# Reading the interface between a nanobody and a hotdog-fold dehydratase

The starting design is a 118-residue nanobody (VHH) modelled against a hotdog family 3-hydroxylacyl-ACP dehydratase from Gammaproteobacteria. Every structure and every effect on binding described here is computed, with nothing measured.

Target: MTHADLQQLLPHRNSALWLHSIGDHDENSIRGCCRADCLQQLHEPAPLMLFEAAAQLCAAHGALYAGNTAIKAAHIGKVSGVRLHAPLQPGTELLQLQATRLGHSPHSALYSFDIRQQQQPLLDGQLLVVLSHA

Starting nanobody: QVQLVESGGGLVQPGGSLRLSCVDSRSNSNPPVMNWYRQAPGKERELVAALVGGDFTIYADSVKGRFTISRDNAKNTVYLQMRDLKPEDTAVYYCNLLTRESRRSDPWGQGTQVTVSS

The predicted pose of the binder on its target:
Amino acid sequence: MTHADLQQLLPHRNSALWLHSIGDHDENSIRGCCRADCLQQLHEPAPLMLFEAAAQLCAAHGALYAGNTAIKAAHIGKVSGVRLHAPLQPGTELLQLQATRLGHSPHSALYSFDIRQQQQPLLDGQLLVVLSHA
Amino acid sequence: QVQLVESGGGLVQPGGSLRLSCVDSRSNSNPPVMNWYRQAPGKERELVAALVGGDFTIYADSVKGRFTISRDNAKNTVYLQMRDLKPEDTAVYYCNLLTRESRRSDPWGQGTQVTVSS
Repeated sequence: MTHADLQQLLPHRNSALWLHSIGDHDENSIRGCCRADCLQQLHEPAPLMLFEAAAQLCAAHGALYAGNTAIKAAHIGKVSGVRLHAPLQPGTELLQLQATRLGHSPHSALYSFDIRQQQQPLLDGQLLVVLSHA
Repeated sequence: QVQLVESGGGLVQPGGSLRLSCVDSRSNSNPPVMNWYRQAPGKERELVAALVGGDFTIYADSVKGRFTISRDNAKNTVYLQMRDLKPEDTAVYYCNLLTRESRRSDPWGQGTQVTVSS
């Protein structure tokens, strides 16, 4: 699966906040949660769109752990390798998000992420965060 | 320990406006991630707005277009400007300022109550 495939799944990149909460973090990882029902506000919900929650989580980690303290902005640059492992089960429970920083430079950071529902794999992939400095 | 003081809440009619403030009583830390959460009665605390870095703002769909998160660096203060308030916005609002030293176990502030009632 390529990033081009994902771009065609995202007709409206101005989607609302997907994160429910941001949890623990360290230099190379961050955790968080999103609601299982966050997709219900979309015209054509697709479980692959849950990568937006992981993207928001990765942007937060990038802002926290950029090499210098003077980061101005963090953006999602690229999403790749996204795999859906199971259908999203209905409910109002929280999905568990985790991201691991695989590598970084002064201007970018690459993450793997995974999303779980009731501790079972739901979605994983990779995200590139682009960092700009003041 | 970290001391966050939220203020600016109150009782307001539907359609009204409020501006919440969050002050970190420690020294000027310039946190890279600033969040507003809310907790309605009987519900879990949830993220409603975030400012990531200097420019990346994120809003819950239920508040997008009505709420604006911002920062005044000179005052070390984070704001949540709320407009067109609705009864479902009734909650205690908490701010959360993330740094590399932040931990999940860090205490929340007391929050500020927002009540929207006709």

Residues are numbered sequentially along each chain, without an antibody numbering scheme.

The nanobody uses its framework as well as its loops. In CDR1, Pro32 and Val33 cover a target helix at Ala60, Ala63 and Leu64. CDR2 forms backbone hydrogen bonds with the target's Leu17 and Lys72. Framework residues Tyr37, Glu46 and Leu47 lie along the target strand from His20 to Ile22, while CDR3 reaches its Ile22, Asp24, Leu64 and Tyr65.

Each variant is built on the current lead, the best design so far, and compared with it. Swaps are always in the nanobody.

## Pro32 to Ile

Pro32, in CDR1, rests against the target's Ala63 and Leu64. Isoleucine here is predicted to be severely damaging, and the starting design remains the lead. No reliable placement of the nanobody emerges. Both residues are nonpolar, so proline's compact shape or its restraint on the backbone may be what matters.

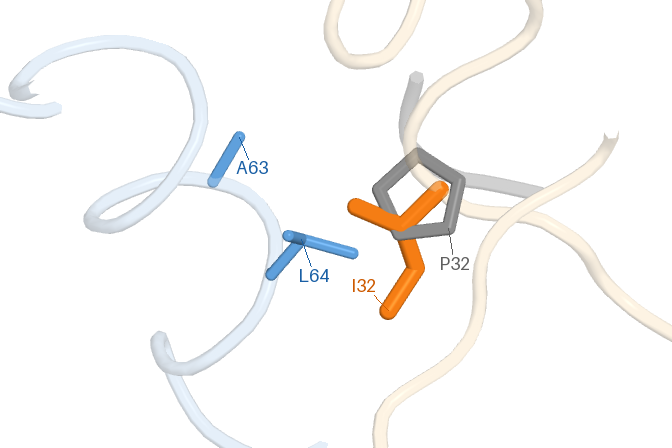
Pro32 to Ile near target Ala63 and Leu64, with the old side chain gray, the new one orange and target residues blue. The close-ups each come from a single predicted structure, whose polar contacts are dashed; the description keeps to bonds found in a majority of the models.

## Tyr59 to Trp

Tyr59, in CDR2, hydrogen-bonds to the target's Leu17, backbone to backbone. The swap is predicted to be advantageous, and this variant becomes the current lead. Trp59 keeps that pairing and extends it to Ser15, while the nanobody's Phe56 gains contact with target Arg13. Since the new bond involves main-chain atoms, the ring probably helps indirectly, by settling CDR2 against the target loop.

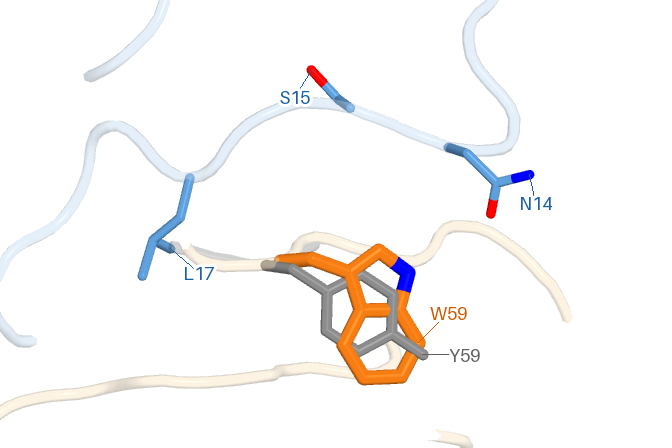
Tyr59 to Trp, with target Asn14, Ser15 and Leu17.

## Gly53 to Trp

Gly53, in CDR2, only grazes the target's Ala63, Ile71 and Lys72. The prediction for tryptophan is damaging, so glycine stays. Trp53 presses against all of these, plus Gly62 and Ala74. In CDR3, Ser102 gains a hydrogen bond to target His25, but Arg100 loses its bond to target Gly67. Added contact need not improve a design: the large ring may crowd this corner.

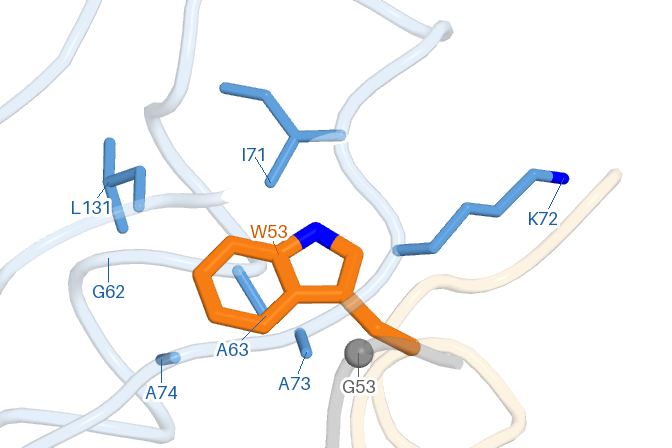
Gly53 to Trp, with target residues including Gly62, Ala63, Ile71, Lys72 and Ala74.

## Val33 to Ile and Thr57 to Ser

Val33 sits against the target's Ala60 and Leu64. Thr57, in CDR2, hydrogen-bonds with its Arg13, Asn14 and Ser15. Together the swaps are predicted to be damaging, and neither is kept.

Ile33 meets the same partners as valine, but Ser57 merely brushes Ser15. The framework also loosens, with Tyr37 losing target Ser21 and Ile22, and Leu47 losing its backbone bond to target His20. This variant cannot tell us which swap is responsible.

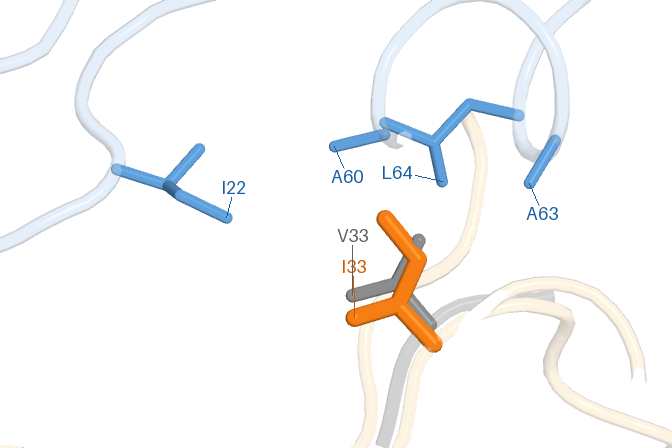
Val33 to Ile, with target Ile22, Ala60, Ala63 and Leu64.

## Ile58 to Leu

Ile58, in CDR2, lies against the target's Leu17 and Gln56. Leucine is predicted to be advantageous, giving a new lead that carries Leu58 and Trp59. It has the same partners, and Phe56 loses its contact with target Arg13, so the contacts do not explain the gain. Leucine branches farther from the backbone and may simply fit this surface more comfortably.

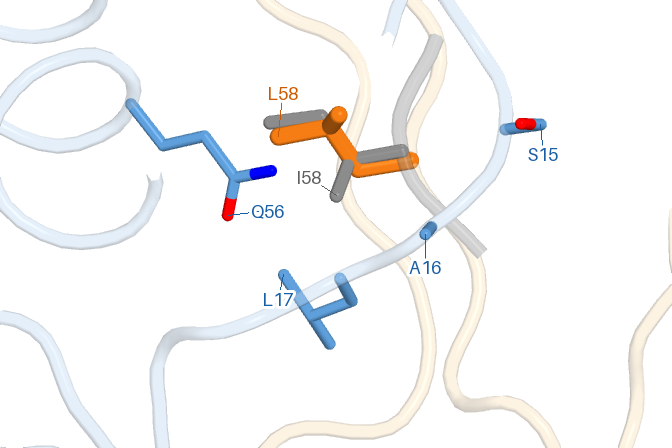
Ile58 to Leu, with target Ser15, Ala16, Leu17 and Gln56.

## Gly53 to Ser

In the current lead, Gly53 makes only glancing contact with the target's Ala63 and Lys72. Serine is predicted to be damaging and is dropped. It leans on target Ala73, while the nanobody's Ser102 loses a hydrogen bond to target His25. A hydroxyl may be poorly accommodated in this confined, largely nonpolar spot.

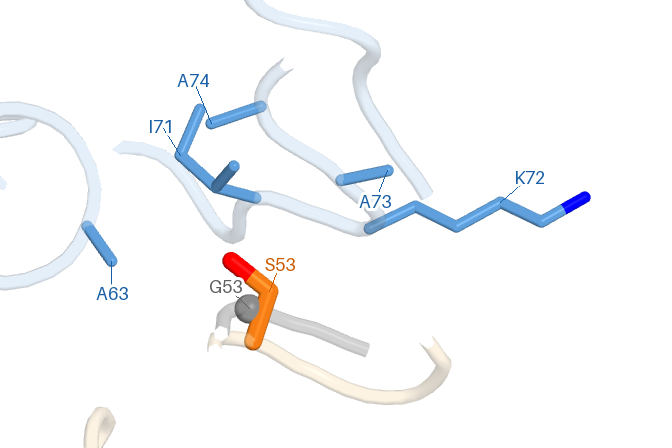
Gly53 to Ser, with target Ala63 and Ile71 through Ala74.

## Val33 to Ile and Thr57 to Val

Val33 contacts the target's Ala60 and Leu64, while Thr57 now just skims its Asn14 and Ser15. A damaging effect is predicted for the pair, and the lead stands.

Ile33 additionally reaches target Ala63, and Val57 hardly meets Ser15. The nanobody's Val52 and Phe56 both lose target Ala59, with Phe56 gaining Ala74. The longer Ile33 could be nudging CDR2 off the helix, though Val57 may contribute.

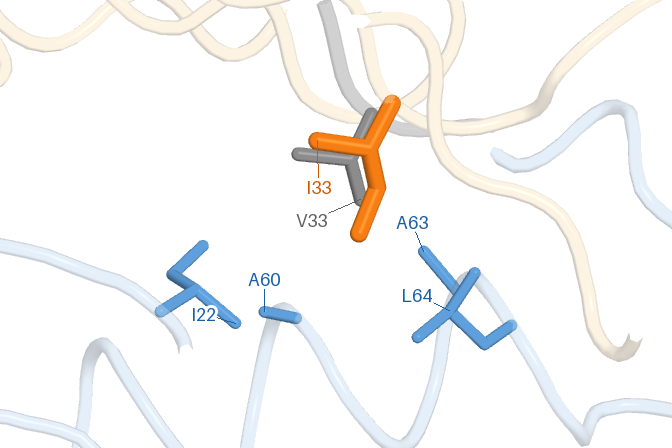
Val33 to Ile, with target Ile22, Ala60, Ala63 and Leu64.

## Thr57 to Ser

Here Thr57, with its faint contacts to the target's Asn14 and Ser15, changes alone. The swap is predicted to be tolerated, with no clear gain, so threonine stays. Ser57 makes the same light contacts, suggesting that the methyl group contributes little. This casts suspicion on Ile33 in both paired variants, although the earlier one was built on a lead where Thr57 was more engaged.

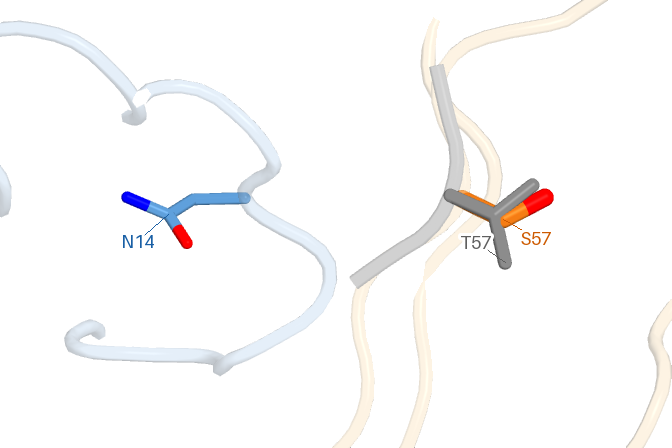
Thr57 to Ser, beside target Asn14.

## Gly53 to Ala

Gly53, at the fringe of the target's Ala63 and Lys72, receives a methyl group. Alanine is predicted to be tolerated, but does not displace the lead. It contacts target Ile71 and Ala73, and the nanobody's Asp55 also meets Ala73. Meanwhile Val52 loses target Ala59, and Ser102 loses its bond to target His25. Apparently a small nonpolar group fits, with gains and losses roughly cancelling.

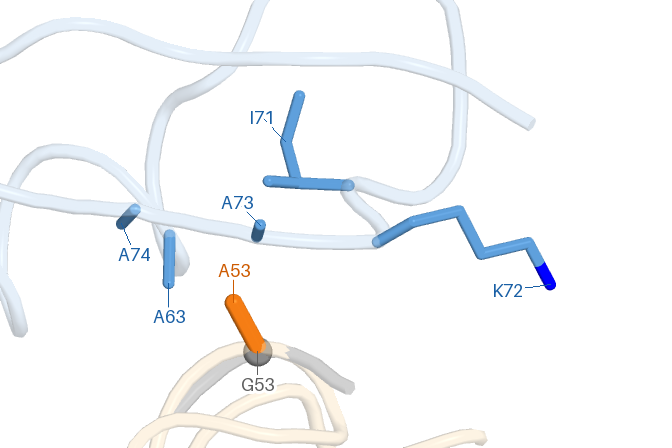
Gly53 to Ala, with target Ala63 and Ile71 through Ala74.

## Thr99 to Asn

Thr99, in CDR3, has only marginal contact with the target's His25 and Leu64. The prediction is that asparagine is tolerated, and the lead is unchanged. Asn99 forms a backbone hydrogen bond to His25. That brings no evident benefit, perhaps because water could satisfy these groups about as well.

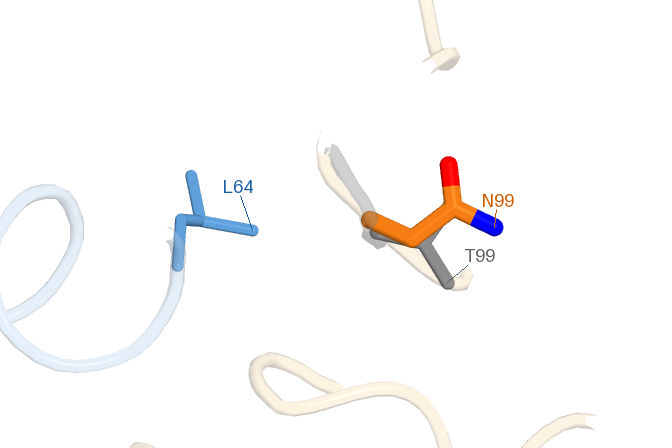
Thr99 to Asn, near target Leu64.

## Gly53 to Phe and Leu58 to Val

Gly53 sits just within reach of the target's Ala63 and Lys72, and Leu58 rests on its Leu17 and Gln56. This combination is predicted to be highly damaging and is discarded. The model finds no trustworthy arrangement of the complex. Crowding by Phe53 would agree with the tryptophan result, but the shorter Val58 could also leave a gap, and the two effects cannot be separated.

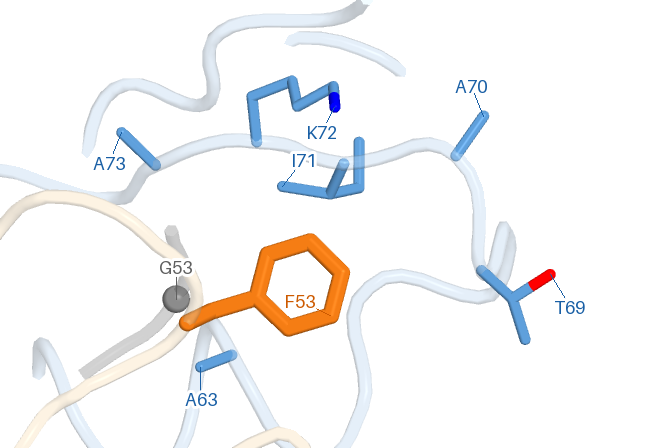
Gly53 to Phe, with target Ala63 and Thr69 through Ala73.

## Gly54 to Asn and Arg104 to Ser

Gly54, in CDR2, pairs its backbone with that of the target's Lys72. Arg104, in CDR3, lies against the target's Asp24 and forms a salt bridge with it. The pair is predicted to be advantageous, and both swaps enter the current lead.

Asn54 preserves the backbone pairing. Ser104 nestles against target Gly23 and hydrogen-bonds to Asp24 through both backbone and side chain, while Val52 loses target Ala59. A short polar residue may suit this strand better than a long, flexible arginine, but neither swap is tested alone, so the credit is shared.

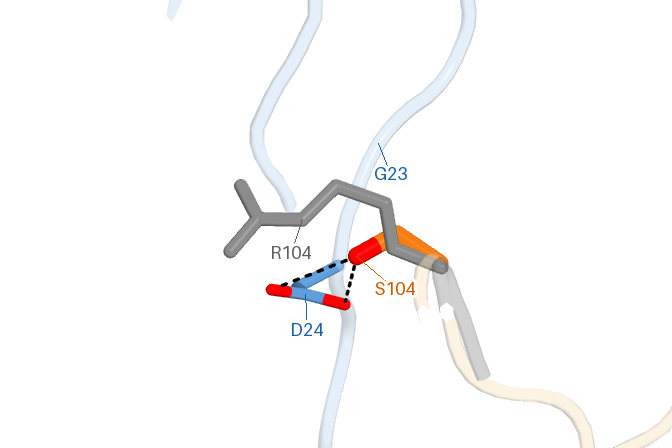
Arg104 to Ser, with target Gly23 and Asp24.

## Pro32 to His

Pro32 still covers the target's Ala63 and Leu64. For histidine, the predicted effect is strongly damaging, and proline is retained. His32 keeps only Leu64, and the nanobody shifts. Val33 loses target Ala60, Val52 moves onto target Ala60 and Leu64, and Tyr37 trades target Ser21 and Ile22 for a bond to His20. As with isoleucine, losing the compact, rigid ring seems to disturb the whole docking arrangement.

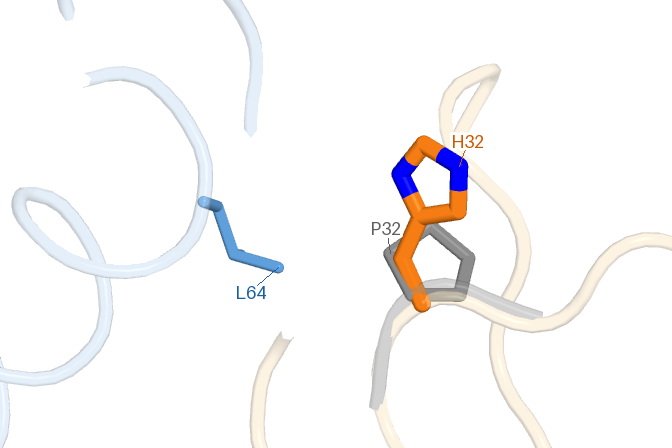
Pro32 to His beside target Leu64, with the old binder laid onto the variant's pose.

## Trp59 to Phe

Trp59 forms backbone hydrogen bonds with the target's Ser15 and Leu17. Phenylalanine is predicted to be tolerated, and tryptophan stays in the lead. Phe59 preserves the pairing, and the framework's Asp61 gains a hydrogen bond to target Gln41. The indole therefore seems dispensable, though the contacts leave unclear why tyrosine did less well than tryptophan.

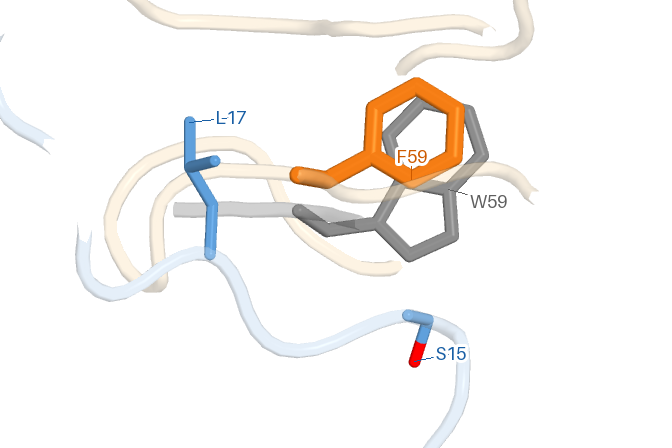
Trp59 to Phe, with target Ser15 and Leu17.

## Asn35 to Gly

Asn35, in CDR1, scarcely reaches the target's Ile22. Removing its side chain is predicted to be very damaging, so asparagine stays. The variant yields no dependable model of the complex. So slight a contact cannot explain this; Asn35 may instead support the nanobody's own binding face, which glycine would make more flexible.

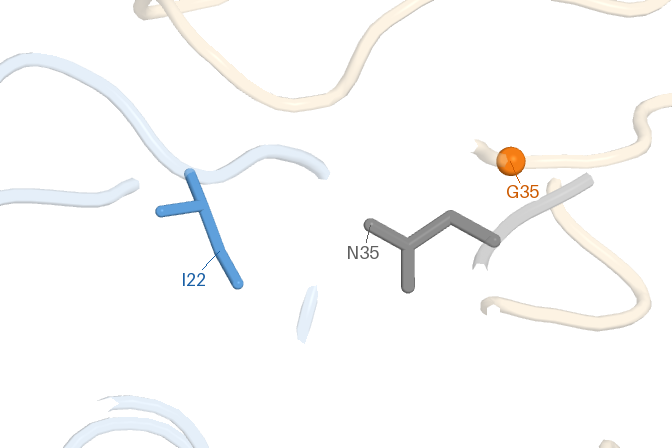
Asn35 to Gly, near target Ile22.

## The resulting design

The best design overall carries Gly54 to Asn, Ile58 to Leu, Tyr59 to Trp and Arg104 to Ser. It is predicted to be far better than the start, and its interface is modelled with confidence.

Final nanobody: QVQLVESGGGLVQPGGSLRLSCVDSRSNSNPPVMNWYRQAPGKERELVAALVGNDFTLWADSVKGRFTISRDNAKNTVYLQMRDLKPEDTAVYYCNLLTRESRSSDPWGQGTQVTVSS

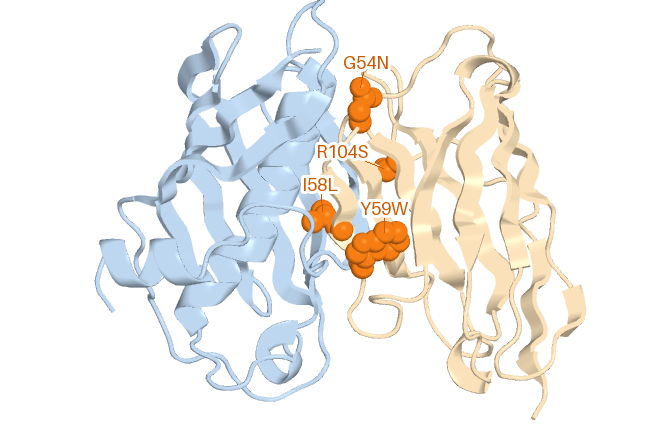
The final complex, with the target pale blue, the nanobody pale orange and side chains that differ from the start as orange spheres.

## What this target wants from a binder

The predictions favor compact nonpolar residues over the target helix from Ala60 to Leu64: proline at nanobody position 32 and, less certainly, valine at 33. The framework's Tyr37 and Leu47 hold the target strand from His20 to Ile22, with Asn35 apparently needed nearby.

In CDR2, they favor backbone pairing with the target's Ser15, Leu17 and Lys72, supported by leucine at 58 and tryptophan or phenylalanine at 59. Position 57 accepts threonine or serine. Asn54 and Ser104 are favored as a pair, with the serine hydrogen-bonding to target Asp24 in place of a salt bridge.

The predictions argue against replacing Pro32, stripping Asn35 to glycine, or putting a bulky or hydroxyl-bearing side chain at 53, where glycine or alanine fits. Across this surface, they favor close fit and intact backbone hydrogen bonds over added bulk.